Substitutions in a nanobody designed against the methyltransferase RsmD

The target was 16S rRNA (guanine(966)-N(2))-methyltransferase RsmD from Eubacteriales: MRIIAGRSKGRILESIKGRNTRPTSDKVKEALFNIIQGRIPESIVLDIFAGTGNLGLESLSRGANRAIFIDNDIKAVKTIKRNCYNLGYEKQSEIYRNDAARGLTELSKRDILFDIIFMDPPYGRGYEEPLLQLIYDLNILHNDGIIVIEHDSKTVLPIRIAGLYCYDSRKYGGTGVSFYRKE

The starting nanobody (VHH), numbered sequentially along the chain, was: QVQLVESGGGSVQAGGSLRLSCAASGTTSLLRIFGWFRQAPGKEREGVAALRPALGYTYYADSVKGRFTVSLDNAKNTVYLQMNSLKPEDTALYYCAATDDPYFRRNILRIFDYWGQGTQVTVSA

The two are predicted to dock like this:
Amino acid sequence: MRIIAGRSKGRILESIKGRNTRPTSDKVKEALFNIIQGRIPESIVLDIFAGTGNLGLESLSRGANRAIFIDNDIKAVKTIKRNCYNLGYEKQSEIYRNDAARGLTELSKRDILFDIIFMDPPYGRGYEEPLLQLIYDLNILHNDGIIVIEHDSKTVLPIRIAGLYCYDSRKYGGTGVSFYRKE
Amino acid sequence: QVQLVESGGGSVQAGGSLRLSCAASGTTSLLRIFGWFRQAPGKEREGVAALRPALGYTYYADSVKGRFTVSLDNAKNTVYLQMNSLKPEDTALYYCAATDDPYFRRNILRIFDYWGQGTQVTVSA
């Protein structure tokens, strides 16, 4: 997995030791970031199910101001910390070990609004809709912010859930990417 | 050290327009959010408008929505407040404010580090 663009273009992210994860292809990541590129500069980014930090770190490379990473796997958290250190993003990053729902709830206590929230949950576990509902209810998404969800291409996500509206959806082989905003 | 200097205040009849300017100088490269506040005599200071330039996000108090517009001229390091359809209740001392806080907060009025001295706006009936 590598950084595709920005000040860290071409840098390789360390993988999670002893874990084979489904990698987002460089093509999917490039396509995703081409769609959202106008939203990245100076943005405040949340990367839930962050894994290696792939999406949050790509955002920082492309000019995001801050990224917060949440993953419940200690090996992932250690890998994110190492990648942030190696790329020089320590001062722009906060890294938390927590399950997604609890982590979101704790963040909601900080009076922060996110411009971009990435979610790449394990496929087939039913995380997508409950977390979309929770993000809306916690009021942690900026009114002009977006949620970007990677999911199994076979998964059908609702057009509307709470006050969120799916304004774009793309398929790249077995991977779907869905984009939500506040109505 | 950041310095903010407001100008453009004055007296105008109801229905008129004014444009306030806020020139920023000093170490301005890290400023993230600009705001306009106002304080009428005997009242608490209130937020009027805010701008997050990098993303073009704006905030307006309900009492001024549709009448006031905030903008930035990066070349001049100057923030503007265009005030149209002015009402007597808009009479106040208007302040420019700025912060380098990277986070956009739900209560945007809580964290501004740098303040101007204010410029008076008086709207007569």
């Amino acid at each position: 997995m590598r950084i595709i663009a920005g000040r860290s273009k071409g840098r390789i992210l360390e993988s999670i030791k002893g874990r084979n994860t489904r990698p987002t292809s460089d093509k999917v990541k490039e396509a995703l970031f081409n769609i959202i590129q106008g939203r990245i500069p100076e943005s405040i980014v949340l990367d839930i199910f962050a894994g290696t930090g792939n999406l949050g770190l790509e955002s920082l490379s492309r000019g995001a101001n801050r990224a917060i990473f949440i993953d419940n796997d200690i090996k992932a958290v250690k890998t994110i910390k190492r990648n942030c250190y190696n790329l020089g993003y320590e001062k722009q990053s906060e890294i938390y070990r927590n399950d997604a729902a609890r982590g979101l709830t704790e963040l909601s206590k900080r009076d922060i609004l996110f411009d971009i929230i990435f979610m790449d949950p394990p496929y087939g576990r039913g995380y997508e809709e409950p977390l979309l509902q929770l993000i809306y209810d916690l009021n942690i998404l900026h009114n002009d912010g977006i949620i970007v969800i990677e999911h199994d291409s076979k998964t059908v996500l609702p057009i509307r859930i709470a006050g969120l509206y799916c304004y774009d959806s793309r398929k790249y082989g077995g991977t779907g990417v869905s984009f939500y905003r506040k109505e | 050290q950041v310095q903010l200097v407001e100008s453009g205040g004055g007296s105008v009849q109801a229905g008129g327009s004014l444009r306030l300017s806020c020139a920023a100088s000093g170490t301005t490269s890290l400023l993230r959010i600009f705001g306009w506040f106002r304080q009428a005599p005997g009242k608490e200071r209130e937020g009027v408008a805010a701008l997050r330039p990098a993303l073009g996000y704006t905030y307006y108090a309900d009492s001024v929505k549709g009448r006031f517009t905030v903008s930035l001229d990066n070349a001049k390091n100057t923030v503007y407040l265009q005030m149209n359809s002015l009402k007597p209740e808009d009479t106040a001392l208007y302040y420019c404010a700025a912060t380098d806080d990277p986070y956009f907060r739900r209560n945007i009025l809580r964290i501004f580090d740098y303040w101007g001295q204010g410029t008076q706006v008086t709207v007569s009936a």

All structures and outcomes described here were predicted by computation, not measured.

1. The first variant combined Arg32His/Pro102Asp/Phe104Leu, in the nanobody's CDR1 and CDR3. Its parent, meaning the best design so far, was the starting nanobody, which had no reliable placement on the target, so the old residues had no assignable contacts. Predicted binding was reduced. The variant could not be placed reliably either, and the loss could not be traced to any one substitution.

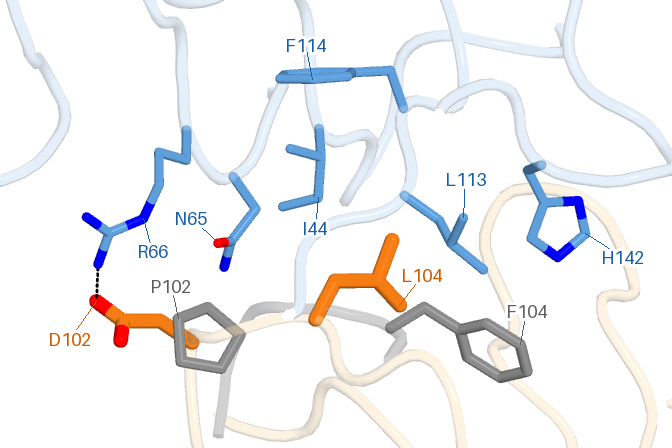
Phe104Leu and Pro102Asp are shown with target Ile44, Arg66, Leu113 and His142, with old side chains in gray, new ones in orange and target residues in blue. Each close-up shows one of several predicted models, with close polar atoms joined by dashes; the text counts only contacts that most of the models share.

2. Arg106Asn replaced a long, positively charged CDR3 side chain, whose partners were unknown, with a short neutral amide. This reduced predicted binding, and the starting design stayed as the parent. The binding mode remained uncertain, leaving no contacts to explain the result.

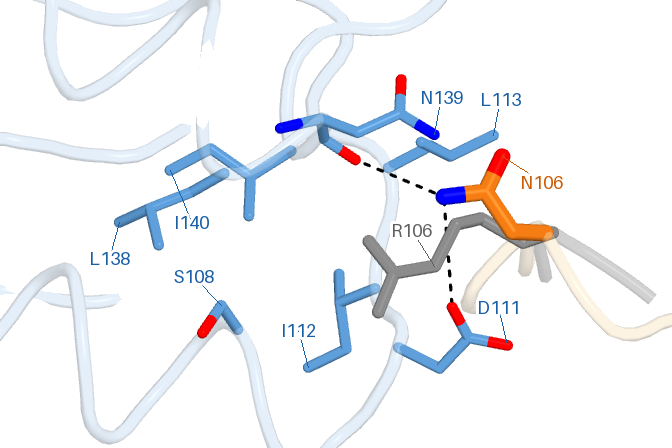
Arg106Asn is shown with target Ser108, Asp111, Leu113, Leu138 and Asn139.

3. Ala54Gln/Tyr57Phe/Arg110Asn enlarged a small CDR2 residue, took the hydroxyl off a CDR2 tyrosine and removed a charge from CDR3. None of the old residues had established contacts. Predicted binding was reduced and the set was dropped. No dependable complex emerged, and the effects of the three changes could not be separated.

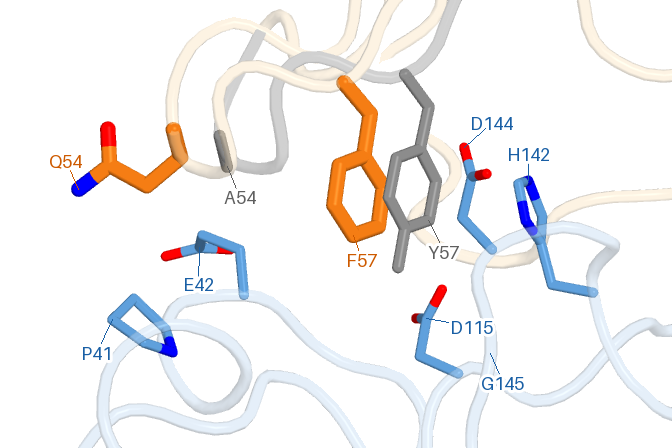
Tyr57Phe and Ala54Gln appear with target Pro41, Glu42, Asp115, His142 and Asp144.

4. Pro102Asp was next tried alone, exchanging a rigid CDR3 proline with no defined partners for an acidic residue. The result was again reduced predicted binding, with the nanobody's position unresolved. Proline restricts the backbone, so its loss may have loosened the loop, although no contacts supported that inference.

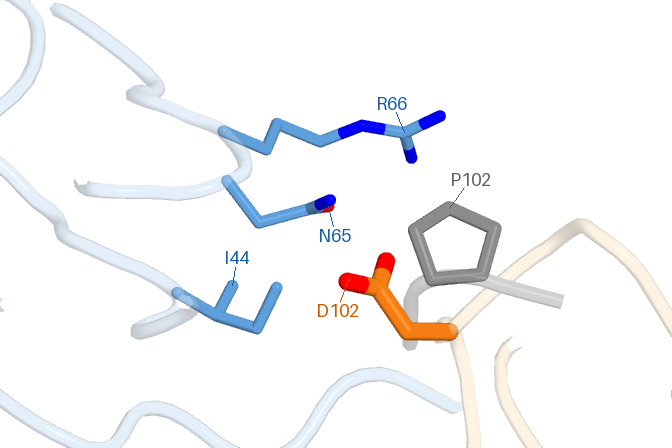
Pro102Asp is shown with target Ile44, Asn65 and Arg66.

5. Arg52Met/Tyr57Arg/Pro102Ser moved a positive charge along CDR2 and put a small polar residue in place of the CDR3 proline. What the old residues touched was unknown. Relative to the starting design, predicted binding was reduced. The variant found no convincing orientation, so the cause stayed open.

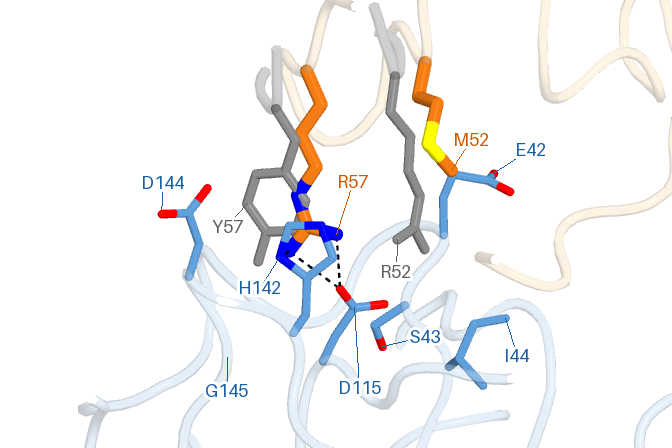
Tyr57Arg and Arg52Met are drawn with target Glu42, Ser43, Asp115, His142 and Asp144.

6. Arg32Tyr/Pro102Leu/Tyr103Glu removed a positive charge from CDR1, replaced the proline and made an aromatic CDR3 position acidic, all at sites without assigned contacts. The combination reduced predicted binding and was discarded. Its modelled placement was too uncertain to interpret.

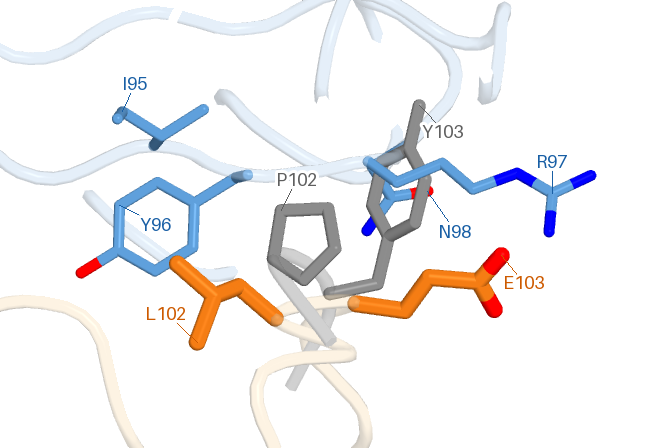
Tyr103Glu and Pro102Leu are shown with target Ile95, Tyr96, Arg97 and Asn98, with the old binder superimposed on the new pose.

7. Tyr103Arg swapped that same CDR3 ring, still without known partners, for a flexible cationic side chain. Predicted binding was reduced, and no trustworthy interface appeared. Both charged replacements at this position had now occurred in poorer variants, which hinted at a preference for tyrosine, though only arginine was tested alone.

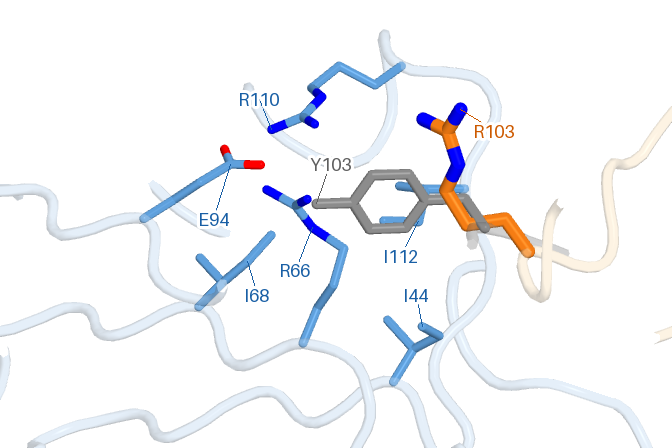
Tyr103Arg appears with target Ile44, Arg66, Ile68, Glu94 and Ile112.

8. Arg105Pro put a proline in CDR3 in place of an arginine whose contacts were undefined. It reduced predicted binding, so the parent stayed the same. Proline removes a backbone NH and limits the shapes a loop can take, but without a credible complex it was unclear whether either mattered.

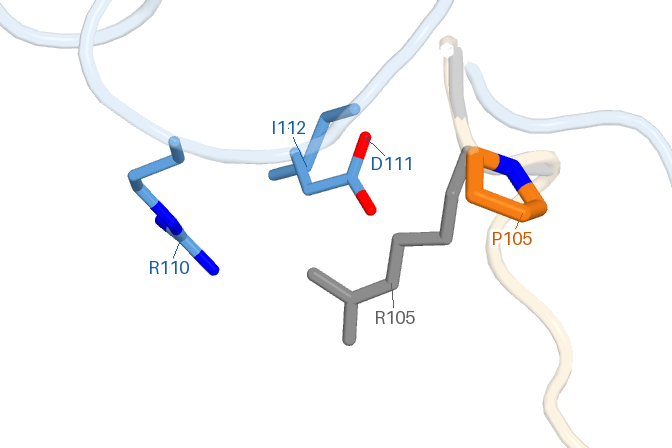
Arg105Pro is shown with target Arg110, Asp111 and Ile112.

9. Arg32His, on its own, replaced the CDR1 arginine, which had no assigned partner, with a shorter and mostly neutral side chain. Here too predicted binding was reduced and the docking stayed uncertain. Lost charge or reach was a possible reason.

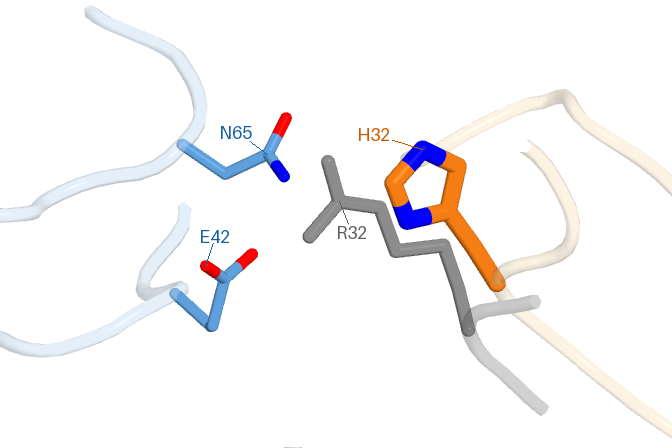
Arg32His is drawn with target Glu42 and Asn65.

10. Arg52Met/Leu55Phe/Arg105Phe traded two arginines for hydrophobic residues and enlarged a CDR2 leucine. The parent offered no reliable contacts for any of them. Predicted binding was reduced, and none of the three was kept. With the variant's orientation also in doubt, no structural explanation was available.

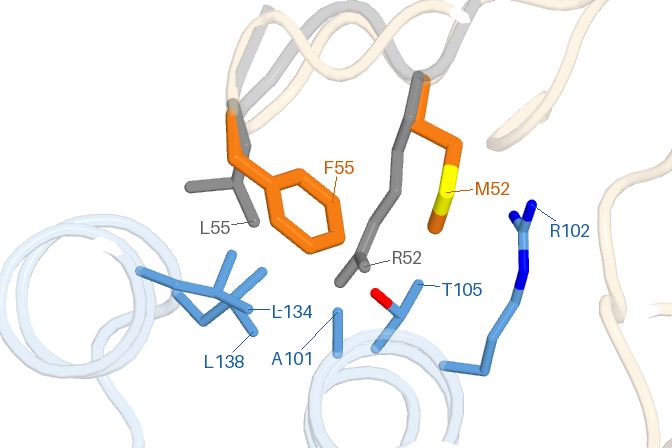
Leu55Phe and Arg52Met are shown with target Ala101, Arg102, Thr105, Leu134 and Leu138, with the old binder superimposed on the new pose.

11. Arg105Tyr replaced the CDR3 arginine, whose partners were unknown, with a neutral ring bearing a hydroxyl. Predicted binding improved, and this variant became the parent. The nanobody now had a well-defined position on the target, with its Tyr105 resting against target Asp111 and Ile112. Tyrosine may have suited this mixed surface, since it offered a flat face to the isoleucine while remaining fairly polar beside the aspartate. The change was made alone, so the gain could be assigned to it.

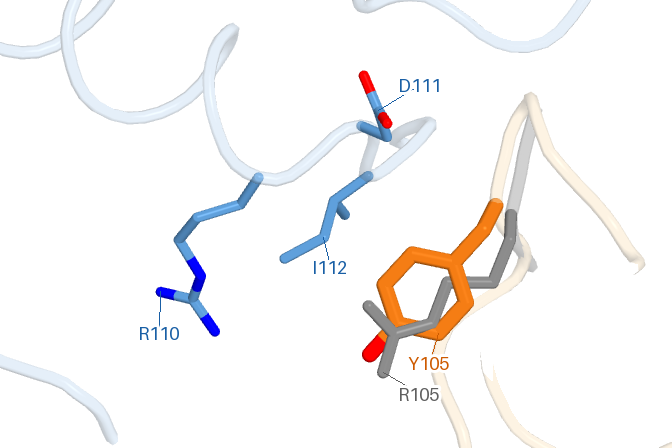
Arg105Tyr is shown with target Arg110, Asp111 and Ile112.

12. Arg32Lys/Phe104Trp/Arg106Lys made three conservative changes to the new parent. Binder Arg32 had formed a salt bridge with target Glu42, while Phe104 had lain against target His142 and made a backbone-to-backbone hydrogen bond with target Leu113. Binder Arg106 had engaged target Asp111 through both a salt bridge and a backbone-to-backbone hydrogen bond. It had also hydrogen-bonded to the target backbone at Ser108, Leu138 and Asn139, and packed against Asp111, Leu113 and Asn139. Together the substitutions improved predicted binding, and all were carried forward. Lys32 kept the salt bridge, and Trp104 kept the old contacts while adding packing against target Leu113. Lys106 retained the packing and the bonds to the target backbone at Asp111 and Leu138, but lost the salt bridge and the bonds to Ser108 and Asn139. Elsewhere, binder Tyr57 gained a hydrogen bond and packing with target Asp115. The larger indole and the closer CDR2 fit may have outweighed the losses at position 106, but no substitution could be credited individually.

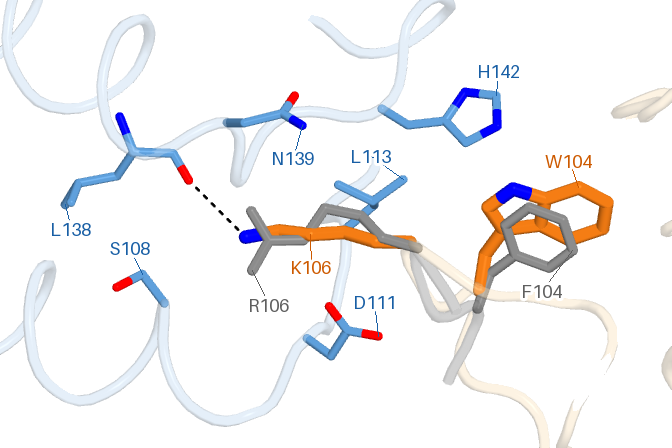
Arg106Lys and Phe104Trp appear with target Ser108, Asp111, Leu113, Leu138, Asn139 and His142.

13. Tyr105Phe removed only the hydroxyl from the ring that sat against target Asp111 and Ile112. Predicted binding was greatly reduced, and Tyr105 was retained. The variant no longer had a dependable placement at all. The hydroxyl had shown no hydrogen bond to the target, so the contacts did not explain so large a loss. Perhaps a wholly nonpolar ring was a poor neighbour for the aspartate, or the hydroxyl helped to shape the loop.

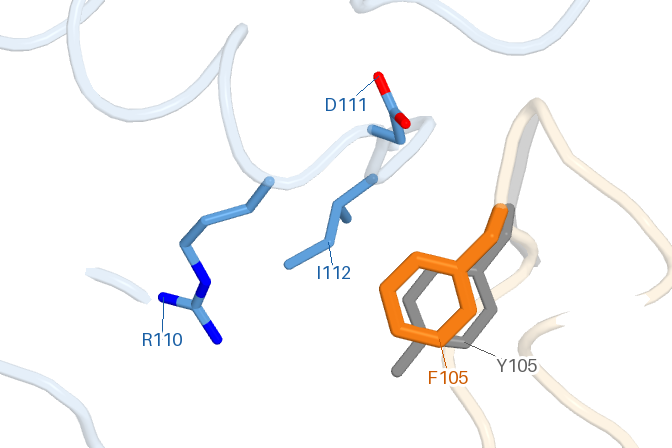
Tyr105Phe is drawn with target Arg110, Asp111 and Ile112.

14. Lys32Tyr/Tyr57Gln/Tyr105Lys changed one residue in each CDR. In the parent, Lys32 had paired with target Glu42, and Tyr105 had covered target Asp111 and Ile112. Tyr57 had hydrogen-bonded to target Asp115 and lain against Asp115, His142 and Asp144. The variant had reduced predicted binding and was dropped. Tyr32 only grazed target Glu42 and Asn65. Gln57 kept the hydrogen bond but packed only against target His142, and Lys105 touched target Asp111 but not Ile112. Binder Arg52 also lost its hydrogen bond to the backbone of target Glu42. The missing salt bridge and thinner packing probably contributed, in unknown shares. Since the complex remained well defined with Lys105, tyrosine was not the only residue there compatible with docking.

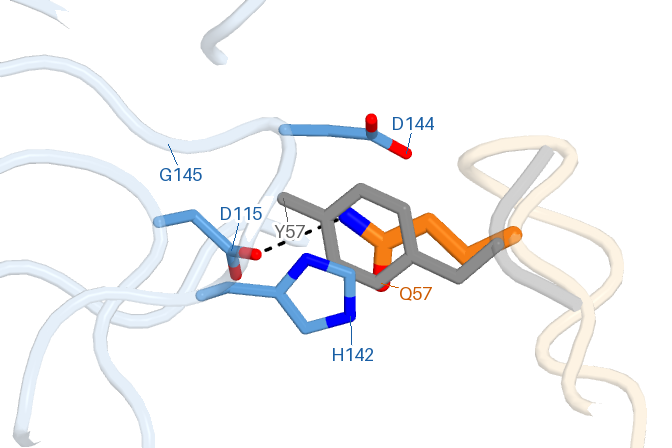
Tyr57Gln is shown with target Asp115, His142, Asp144 and Gly145.

15. Ile108Pro altered a CDR3 residue that had made no consistent contact with the target. Predicted binding improved greatly, and the variant became the parent. The proline had no lasting target contact either, but nearby binder Lys106 gained a salt bridge with target Asp111. The effect was probably indirect: by restricting the backbone, proline may have held the loop in a shape that pointed the lysine at the carboxylate.

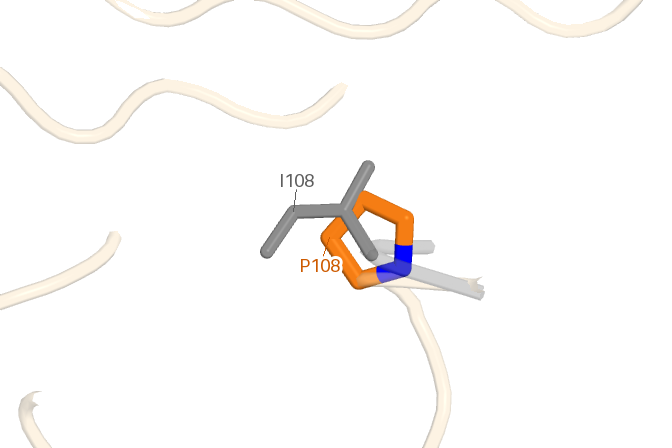
Ile108Pro is shown with no target residue near enough to be drawn.

16. Leu55Arg replaced a CDR2 leucine that had simply leaned on target Glu42. Predicted binding was improved, and the substitution was kept. Arg55 formed a salt bridge with target Asp115, hydrogen-bonded to the target backbone at Arg39 and Pro41, and packed along Glu42, Ser43 and Asp115. This patch of acidic side chains and backbone carbonyls probably suited arginine because its long chain ends in a charged group that donates hydrogen bonds in several directions. Leucine could offer only nonpolar contact.

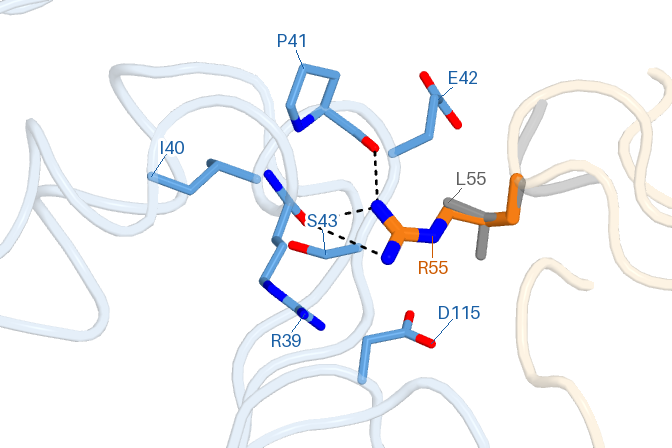
Leu55Arg appears with target Arg39, Pro41, Glu42, Ser43 and Asp115.

17. Tyr57Arg placed another arginine in CDR2, where the tyrosine had hydrogen-bonded to target Asp115 and rested on Asp115 and His142. This reduced predicted binding, so Tyr57 stayed. Arg57 formed salt bridges with target Asp115 and Asp144, and both hydrogen-bonded to and packed against target His142, so the contacts alone did not explain the loss. The new ion pairs may not have repaid the cost of desolvating and ordering a flexible side chain, particularly with binder Arg55 already paired to Asp115.

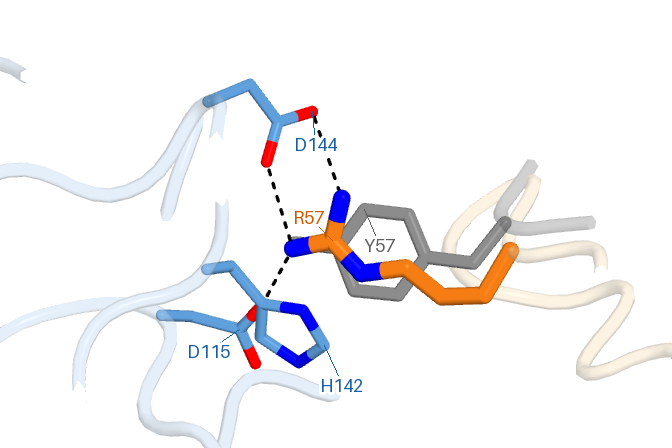
Tyr57Arg is shown with target Asp115, His142 and Asp144.

The best design overall was variant 16, carrying Arg32Lys/Leu55Arg/Phe104Trp/Arg105Tyr/Arg106Lys/Ile108Pro. Its predicted binding was greatly improved over the start, and its interface was modelled with confidence. Its sequence was: QVQLVESGGGSVQAGGSLRLSCAASGTTSLLKIFGWFRQAPGKEREGVAALRPARGYTYYADSVKGRFTVSLDNAKNTVYLQMNSLKPEDTALYYCAATDDPYWYKNPLRIFDYWGQGTQVTVSA

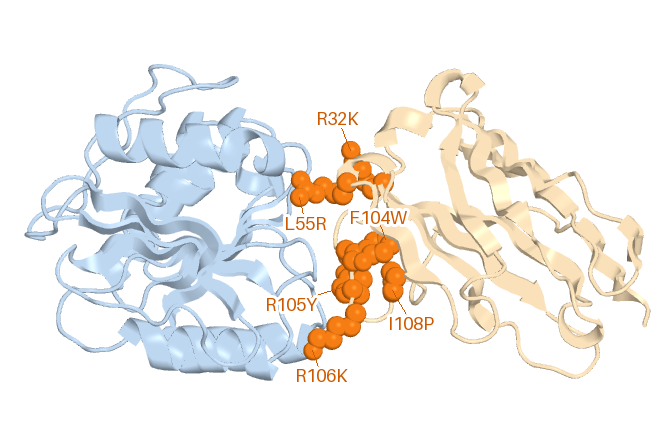
The whole final complex is shown with the target in pale blue, the binder in pale orange and the side chains that differ from the start as orange spheres.

For this target, the predictions favored positive charge in CDR1 and CDR2 facing target Glu42 and Asp115. Binder Lys32 and Arg52 formed salt bridges with Glu42, and Ala54 packed against it. Arg55 reached both Asp115 and the target backbone, and did better than leucine. At binder position 57, a tyrosine that hydrogen-bonded to target Asp115 and lay against His142 was preferred to a further arginine.

In CDR3, the predictions favored a run of ring-bearing residues followed by a positive charge. Binder Pro102 sat against target Ile44, Asn65 and Arg66, while Tyr103 covered target Ile44, Arg66 and Ile112 and hydrogen-bonded to Glu94. Binder Trp104 and Lys106, adopted only as part of a set, paired their backbones with target Leu113 and Asp111 respectively, with the indole on His142 and the lysine's charge on Asp111. The clearest single-substitution evidence in this loop supported tyrosine at position 105, against target Asp111 and Ile112, and proline at position 108, which probably shaped the loop.

The predictions argued most strongly against phenylalanine at binder position 105. They also disfavored every variant that replaced Pro102 or Tyr103, or removed the positive charge at 32, 52 or 106, although most of those comparisons lacked a reliable structure and many involved several substitutions. Extra salt bridges were no guarantee of better predicted binding, as arginine at position 57 showed.